Designing a nanobody against a phage tail assembly chaperone

The target is a tail assembly chaperone from Caudoviricetes, or possibly one domain of it: MSRNIENDHPFTQDEIDYLLSRSGGEAIVKANRRDFPEKTEASKDEGHKESHSAELDPDIVEFVKGLEKGAVDAELEKLEIETQATELKEKKLELAKALQAKRDAE

The starting binder is a nanobody of 117 residues: QVQLQESGGGLVQPGGSLRLSCAASGSISYFSQMGWYRQAPGKQRELVAAISSSSFTLYADSVKGRFTISRDNAKNTVYLQMNSLKPEDTAVYYCTAYDSTYDEYYWGQGTQVTVSS

Folding the sequences together gives this model.
Amino acid sequence: MSRNIENDHPFTQDEIDYLLSRSGGEAIVKANRRDFPEKTEASKDEGHKESHSAELDPDIVEFVKGLEKGAVDAELEKLEIETQATELKEKKLELAKALQAKRDAE
Amino acid sequence: QVQLQESGGGLVQPGGSLRLSCAASGSISYFSQMGWYRQAPGKQRELVAAISSSSFTLYADSVKGRFTISRDNAKNTVYLQMNSLKPEDTAVYYCTAYDSTYDEYYWGQGTQVTVSS
């Protein structure tokens, strides 16, 4: 029997386990974690003056955020991406743009 | 507390195959990325393969066409199928997971893969 699980409370472990066992449940768990974050420090948003001409796929951006610095550097070098960035956050943004451009050109 | 447990490593002859598995346990997290890194003696740790929750993948050039990453989101498990193994693939392989909601990174303890005749 299917369970009716409403996104009006932080999910328990049992609810998460159930949802992850079903098709589409991962997205529901992700939404719940956004709506009911457990005591997390809010990420600081800072205004940025960079020009942005293309919309980035959030899945690629989040994927690249998970890469270790050495992997980011190696991928930028492999793709022959010239970058002036020295900070890891900026390097990850450049890599996300490059990976999306490569995917889009295929 | 999330814990990553690798399995499937071992000793294999060149040209052989191995399948690594890594399961996450403990408090359940949603992982925007899972992956595998490796470190051979005297070398820096390097990315082998990574996969997003939506099946976007990235491979090191040295393993493309021989290794395949996949994941089972229901089990919070990532796999690495390693075919056509070479002595150069000898390393400790580390499972990783990244939770973008909490900006948290997790690493397994590593599993040894040895490719030797």

At the start, the binder's CDR loops gather around a target helix carrying D59, E62, F63, K65 and G66, while its framework meets target E68, A71 and K78. Numbering runs sequentially along each chain, without an antibody scheme. All structures and outcomes here are computed, and none has been tested by experiment. Each trial mutates the running best, initially the starting binder, and is compared with it.

Trial 1. What does Q33I + L58N do? Binder Q33 hydrogen-bonds to the backbone of target F63 and lies against F63 and G66. Binder L58 touches target F63 and E75.

Result: Predicted binding is sharply reduced, and no reliable pose emerges. A branched residue may fit poorly against the helix, or asparagine may be too polar to cover F63.

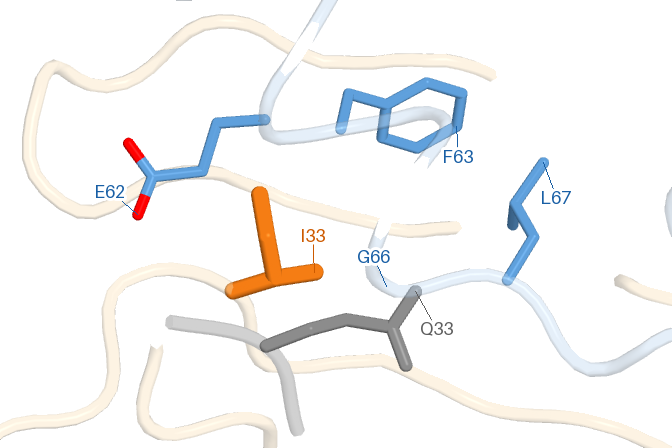
Binder Q33I beside target E62, F63, G66 and L67, with the old side chain gray, the new one orange and target residues blue. In every panel, a dashed line is a polar contact in that particular model; only those that persist from model to model count as bonds in the text.

Trial 2. How does Y98W + Y102N fare? In CDR3, Y98 rests on target K65 and G66, while Y102 has no lasting contact.

Result: The variant ranks far worse. W98 keeps the same partners and N102 finds none, but the binder moves, losing contacts from S52 to target F63, S54 to target D59 and D61 to target K78. The larger ring may be levering it out of position.

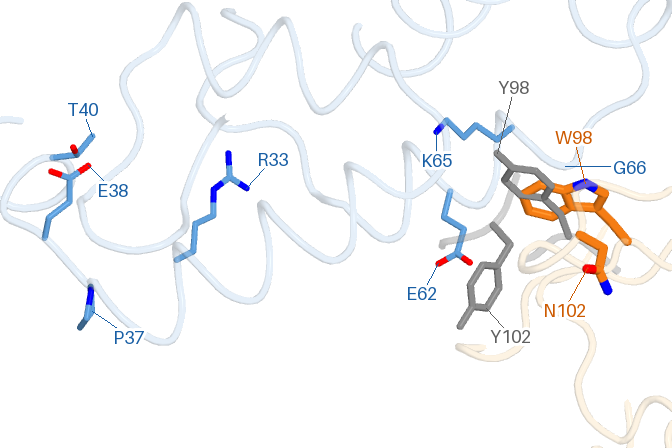
Binder Y98W + Y102N near target R33, P37, K65 and G66.

Trial 3. What follows from A50V + S54E? In CDR2, A50 sits against target F63, and S54 hydrogen-bonds to target D59.

Result: The calculation strongly disfavors the pair and cannot place the binder with confidence. Valine may crowd F63, and glutamate would bring a negative charge close to the acidic D59.

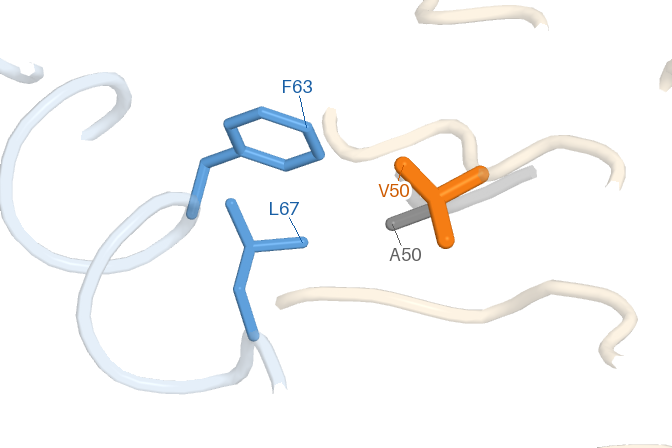
Binder A50V beside target F63 and L67.

Trial 4. What happens with F56H + Y59F? Binder F56 lies against target F63 and L99, and binder Y59 hydrogen-bonds through its backbone to target K78.

Result: This design is far inferior by the score, with no dependable pose. Phenylalanine could still make the backbone bond at position 59, so suspicion falls on placing a polar histidine among hydrophobic partners.

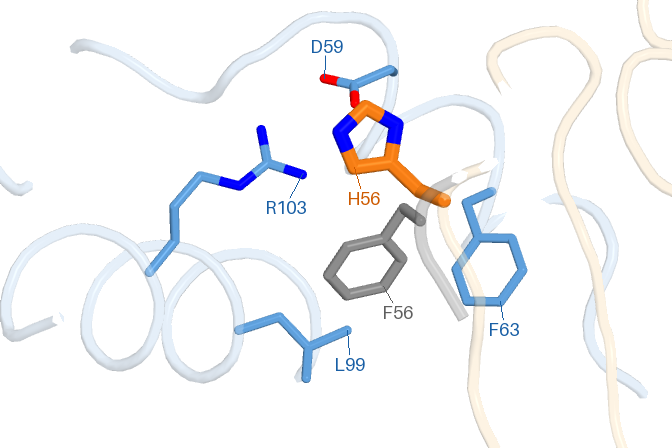
Binder F56H near target D59, F63, L99 and R103.

Trial 5. How does S29L + S54R compare? S29 in CDR1 has no steady partner, and binder S54 hydrogen-bonds to target D59.

Result: Predicted binding is improved, and this becomes the running best. In a shifted pose, R54 lies against target D59 and forms a salt bridge with it, while L29 remains unengaged. Charge pairing is the likelier explanation, though neither mutation is tested alone.

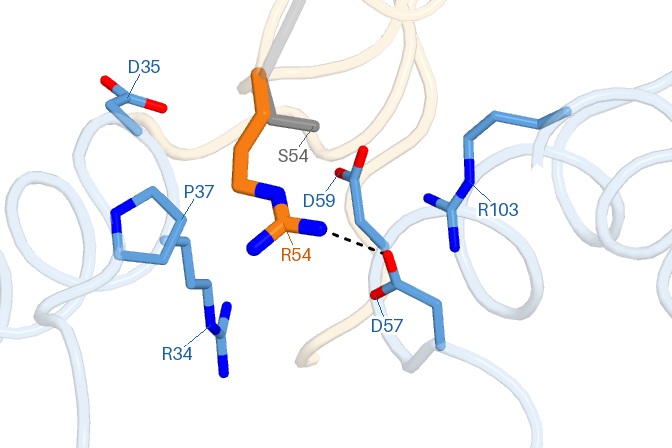
Binder S54R near target D57, D59 and R103, with the old binder laid onto the new pose.

Trial 6. What comes of L58A + Y105W? Binder L58 contacts target F63 and E75. Binder Y105 hydrogen-bonds to the backbone of target K65 and rests on G66.

Result: The pair ranks much worse and yields no trustworthy pose. Alanine may leave F63 partly uncovered, and tryptophan may be too bulky beside the helix.

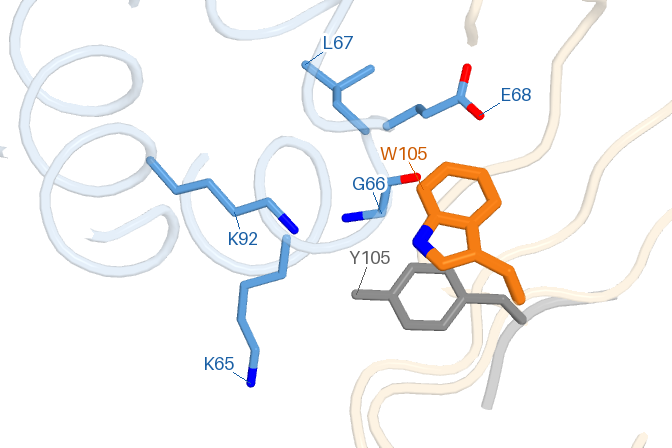
Binder Y105W near target K65, G66 and E68, with the variant laid onto the earlier pose.

Trial 7. What does R54S + T101D change? Binder R54 holds the salt bridge to target D59, while T101 in CDR3 has no regular contact.

Result: Predicted binding is greatly reduced. D101 gains a salt bridge to target R33, but the pose moves, S54 only grazes target D59, and binder S52 loses its hydrogen bond to D59. Together with trial 5, this suggests that arginine at 54 matters.

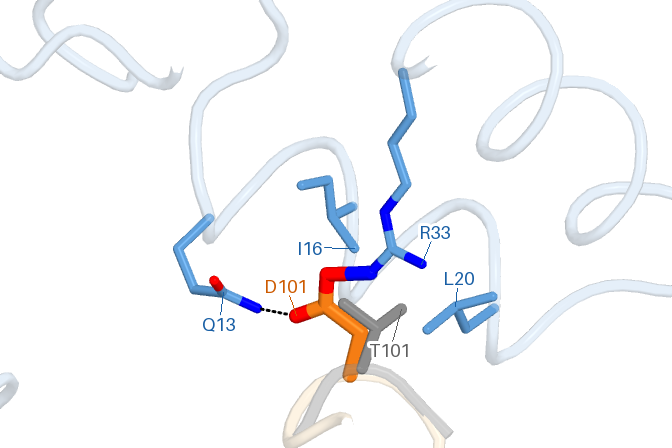
Binder T101D near target Q13, I16, L20 and R33, with the old binder laid onto the new pose.

Trial 8. Where does I28Y + Y105N lead? Binder I28 touches target A27, and binder Y105 contacts target G66 and the backbone of K65.

Result: The calculation favors the pair, which becomes the running best. The pose shifts, and Y28 settles against target F11, I16, R33 and E38, with hydrogen bonds from its backbone to Q13 and R33 and another to the backbone of F36. N105 hydrogen-bonds to the backbone of target G66. The gain could come from the broader CDR1 contact, the smaller residue at 105, or both.

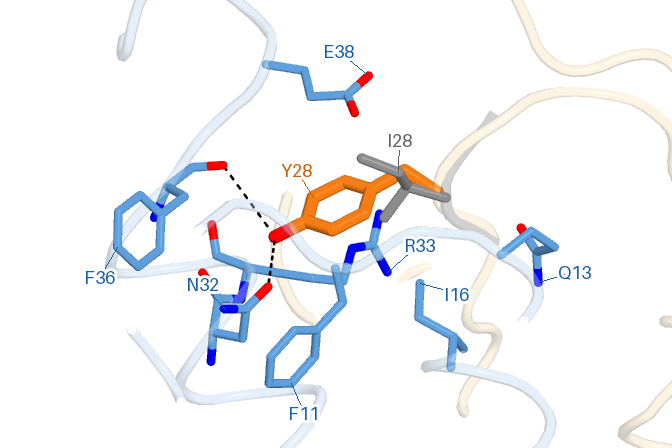
Binder I28Y among target F11, Q13, I16, R33, F36 and E38, with the old binder laid onto the new pose.

Trial 9. What is the effect of Q33N + T101K? Binder Q33 contacts target F63 and G66, and binder T101 now touches target R33.

Result: Predicted binding is essentially unchanged, so the running best stays. N33 preserves the glutamine's contacts, while K101 has no steady partner. As the pose shifts, binder S32 gains a hydrogen bond to the backbone of target E62, but binder Y30 leaves target R33 and N105 loses its bond to target G66. These changes may offset one another.

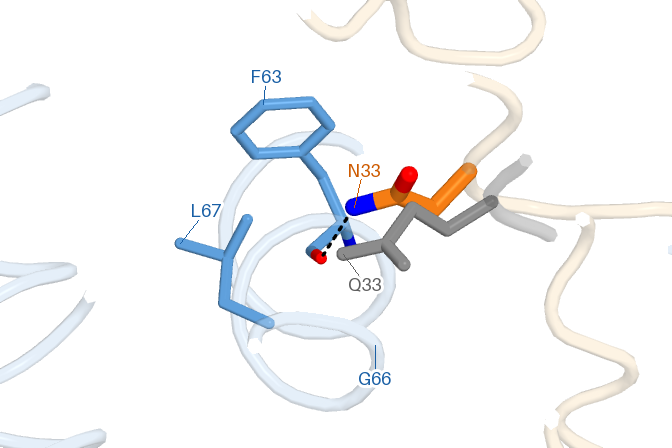
Binder Q33N beside target F63, G66 and L67.

Trial 10. How does L29F + S100G rank? Binder L29 now touches target Q13 and bonds to it through its backbone. Binder S100 hydrogen-bonds to target E62.

Result: It ranks about level and is not kept. F29 has no lasting contact and G100 only brushes target E62. The shifted pose also separates binder Y30 from target R33 and binder S32 from E62, so these contacts appear dispensable.

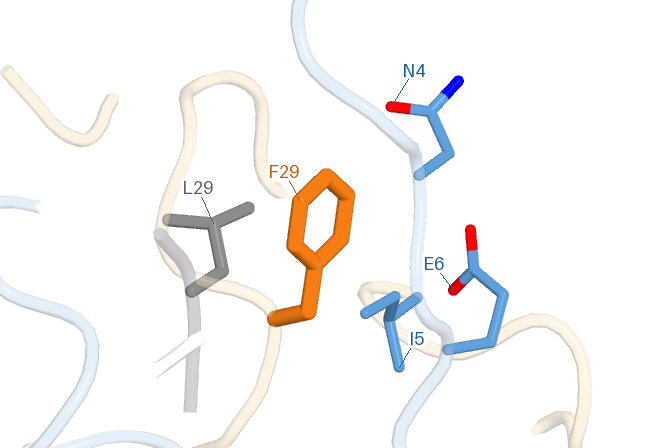
Binder L29F near target N4, I5 and E6, with the old binder laid onto the new pose.

Trial 11. What happens with Y30W + S52T? Binder Y30 hydrogen-bonds to target E26 and touches R33. Binder S52 hydrogen-bonds to target D59 and touches F63.

Result: The variant is markedly inferior by the score. W30 hardly reaches target R33, and T52 touches target E62 and F63 without bonding to D59. The binder slides: its L47 trades target A71 for F63 and L67, its F56 leaves target L99, and its L58 leaves target E75. Threonine's extra methyl group may disturb the fit around F63, though tryptophan could also contribute.

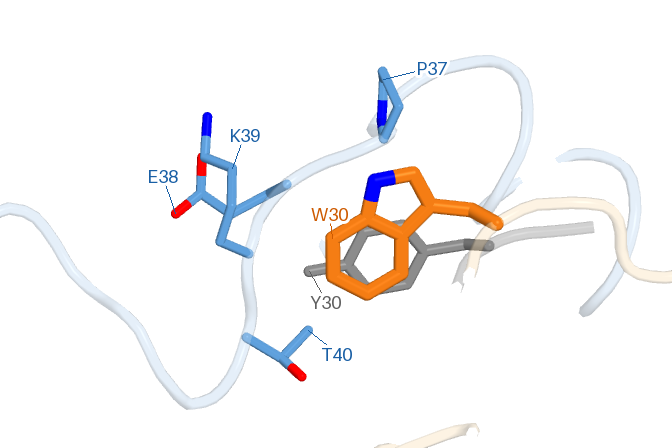
Binder Y30W near target P37, E38, K39 and T40, with the old binder laid onto the new pose.

Trial 12. What does Q33M + S53R do? Binder Q33 touches target F63 and G66, with a hydrogen bond to the F63 backbone. Binder S53 hydrogen-bonds to target E26.

Result: This design ranks better and becomes the running best. M33 covers target F63 and G66 without the hydrogen bond, and R53 reaches target L20. The backbones of binder R53 and R54 bond to target D59, and binder S32 bonds to the backbone of target E62. A flexible nonpolar residue on F63 and a closer hold on D59 could each help.

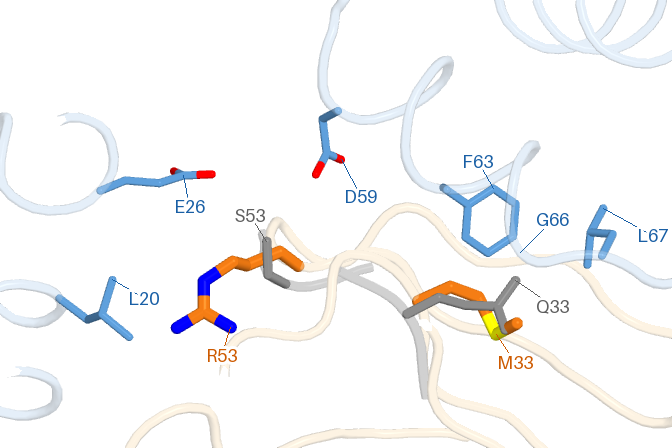
Binder Q33M + S53R near target L20, E26, D59, F63 and G66.

Trial 13. How does F56Y + L58R fare? Binder F56 now sits among target I60, F63, L99 and R103, and binder L58 touches target F63 and E75.

Result: Predicted binding is heavily reduced, and the pose becomes uncertain. Arginine could in principle pair with E75, but a new hydroxyl and a charge probably suit the largely hydrophobic surface around F63 poorly.

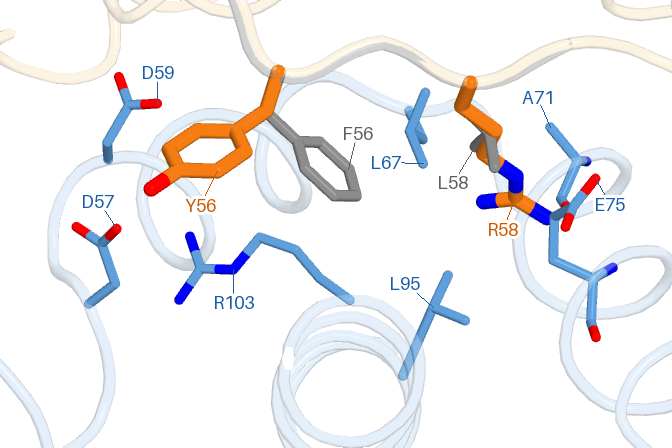
Binder F56Y + L58R near target D59, L67, E75 and R103, with the variant laid onto the earlier pose.

Trial 14. What about F56L + L58Y? The same binder residues, which both touch target F63, now exchange aromatic and aliphatic character.

Result: The exchange is strongly disfavored by the calculation. L56 touches only target D59, and Y58 keeps F63 but loses E75. Binder T101 gains a hydrogen bond to target R33, while bonds to target D59, E62 and K78 disappear. Shape seems to matter here as well as hydrophobicity.

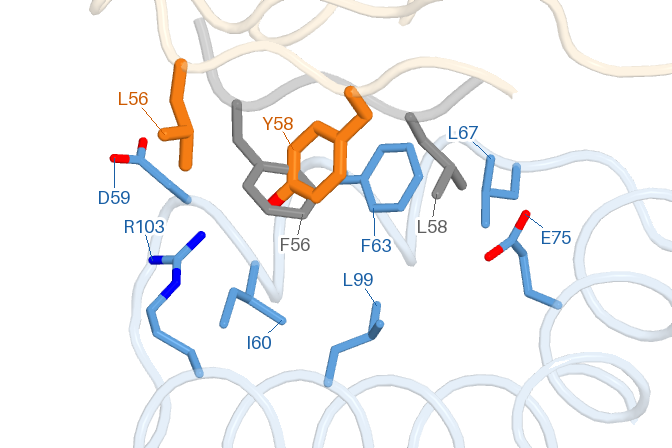
Binder F56L + L58Y near target D59, I60, F63, E75 and L99.

Trial 15. What follows from Y98L + Y102F? Binder Y98 rests on target K65 and G66. Binder Y102 now touches target R33 and P37 and hydrogen-bonds to the backbone of E38.

Result: The pair ranks worse. L98 retains its partners, but F102 keeps only target R33. In the shifted pose, binder Y28 leaves target I16, although binder L47 reaches target L67 and binder R54 pairs with target D57. Losing the hydroxyl at 102 or the ring at 98 may be responsible.

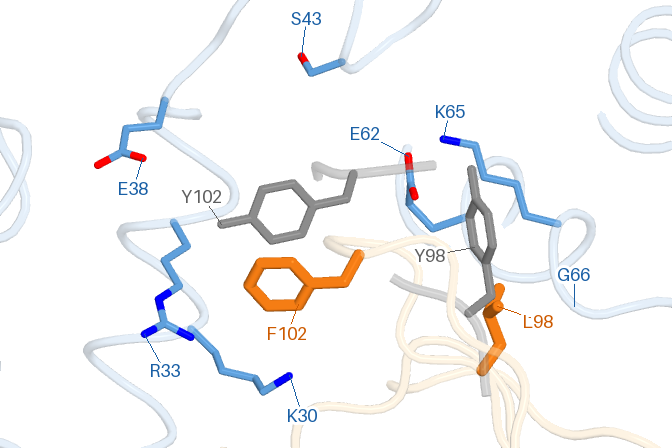
Binder Y98L + Y102F near target R33, E38, K65 and G66.

Trial 16. How does S27N + Y28L compare? Binder S27 skims target Q13 and E38, while binder Y28 lies against target F11, I16, R33 and E38.

Result: The score is about the same, and the running best stands. The pose moves, N27 grazes target M1, and L28 touches target I28. Binder D99 and Y102 lose their respective salt bridge and packing with target R33. The contacts do not explain why this costs so little, but they caution against crediting Y28 alone for trial 8.

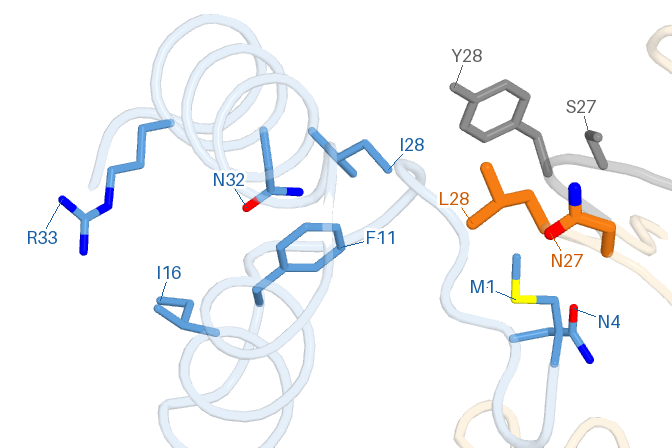
Binder S27N + Y28L near target M1, F11, I16, I28 and R33.

Trial 17. What comes of D99I + N105E? Binder D99 forms a salt bridge with target R33, and binder N105 hydrogen-bonds to the backbone of target G66.

Result: The design ranks far worse, with no credible pose. Since the D99 bridge was lost harmlessly in trial 16, likelier causes are repulsion between E105 and target E68, or isoleucine distorting CDR3.

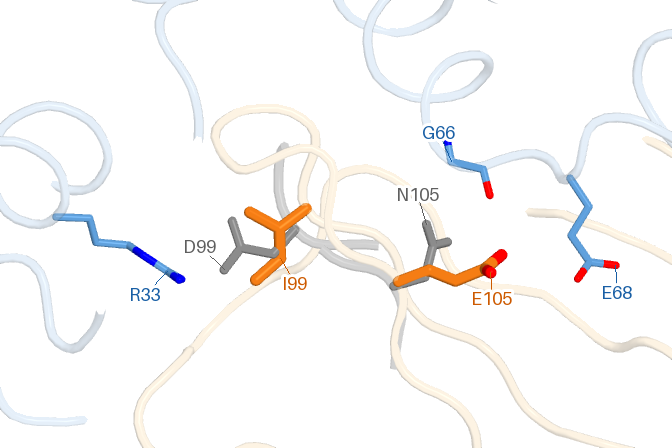
Binder D99I + N105E near target R33, G66 and E68, with the variant laid onto the earlier pose.

Trial 18. What does Y30N + S32N change? Binder Y30 contacts target E26 and R33, and binder S32 hydrogen-bonds to the backbone of target E62.

Result: The calculation shows no clear preference, and the pair is not carried forward. N30 has no steady partner, and N32 touches target E62 without the bond. The pose shifts, loosening binder Y28 from target I16 and R33 and breaking the D99 salt bridge. This edge of the interface appears forgiving.

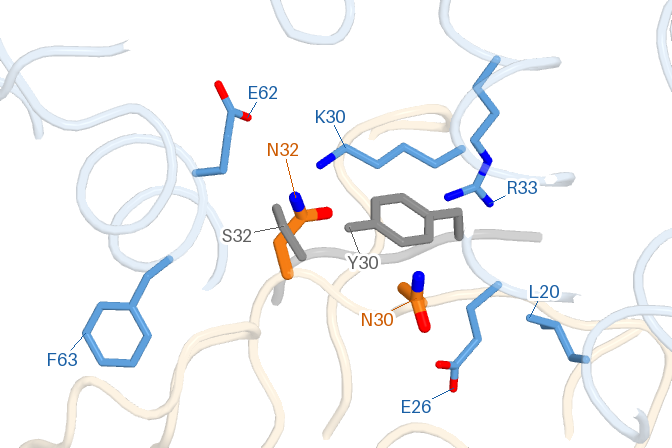
Binder Y30N + S32N near target E26, K30, R33 and E62.

Trial 19. What is the effect of L29S + R53V? Binder L29 bonds through its backbone to target Q13. Binder R53 touches target L20 and bonds through its backbone to D59.

Result: Predicted binding is roughly unchanged, so the running best remains. In a shifted pose, S29 loses its partner and binder Y28 and Y102 shed some contacts. V53 gives up target L20 but keeps the bond to D59, suggesting that the arginine side chain at 53 is not essential.

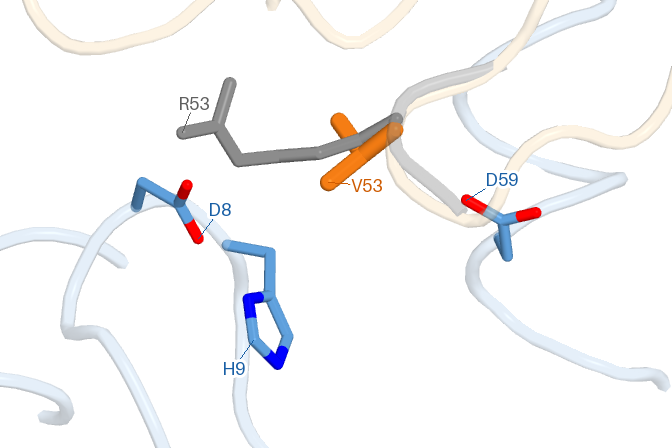
Binder R53V near target D8, H9 and D59, with the old binder laid onto the new pose.

The overall best is the design from trial 12, carrying I28Y + S29L + Q33M + S53R + S54R + Y105N. It ranks far better than the start, and its interface is predicted with confidence.

Its sequence is: QVQLQESGGGLVQPGGSLRLSCAASGSYLYFSMMGWYRQAPGKQRELVAAISRRSFTLYADSVKGRFTISRDNAKNTVYLQMNSLKPEDTAVYYCTAYDSTYDENYWGQGTQVTVSS

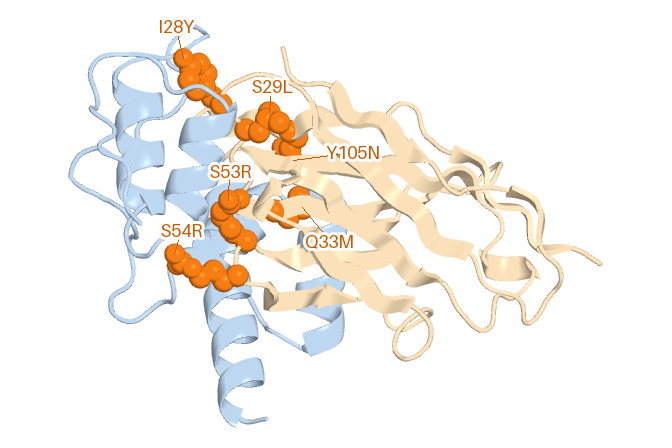
The final complex, with the target pale blue, the binder pale orange and side chains that differ from the start as orange spheres.

What does this target want from a binder? Because mutations came in pairs, lessons about single positions are inferences. Above all, the predictions favor a close, largely nonpolar fit around target F63: small residues at binder positions 50 and 52, phenylalanine at 56, leucine at 58, and an unbranched residue such as methionine at 33. Every variant that altered 50, 52, 56 or 58 ranks far worse, so added polarity, charge or a different shape is best avoided there.

Beside that core, the predictions favor arginine at binder position 54, which in the final design contacts target D59 and forms a salt bridge with target E26. They also favor tyrosines at 98 and 102, and a small neutral polar residue at 105 against target G66. Variants with acidic residues at 54 or 105, or tryptophan at 98 or 105, fare poorly.

The framework was never varied, but in the final model binder Y37, R45 and W107 meet target E68, binder L47 meets target A71, and binder D61 pairs with target K78. Binder positions 27 to 30, 32, 53 and 100 each tolerate at least one substitution, and contacts with target R33 can be lost at little predicted cost. The predictions favor preserving the fit around F63 and D59 over adding contacts at these edges.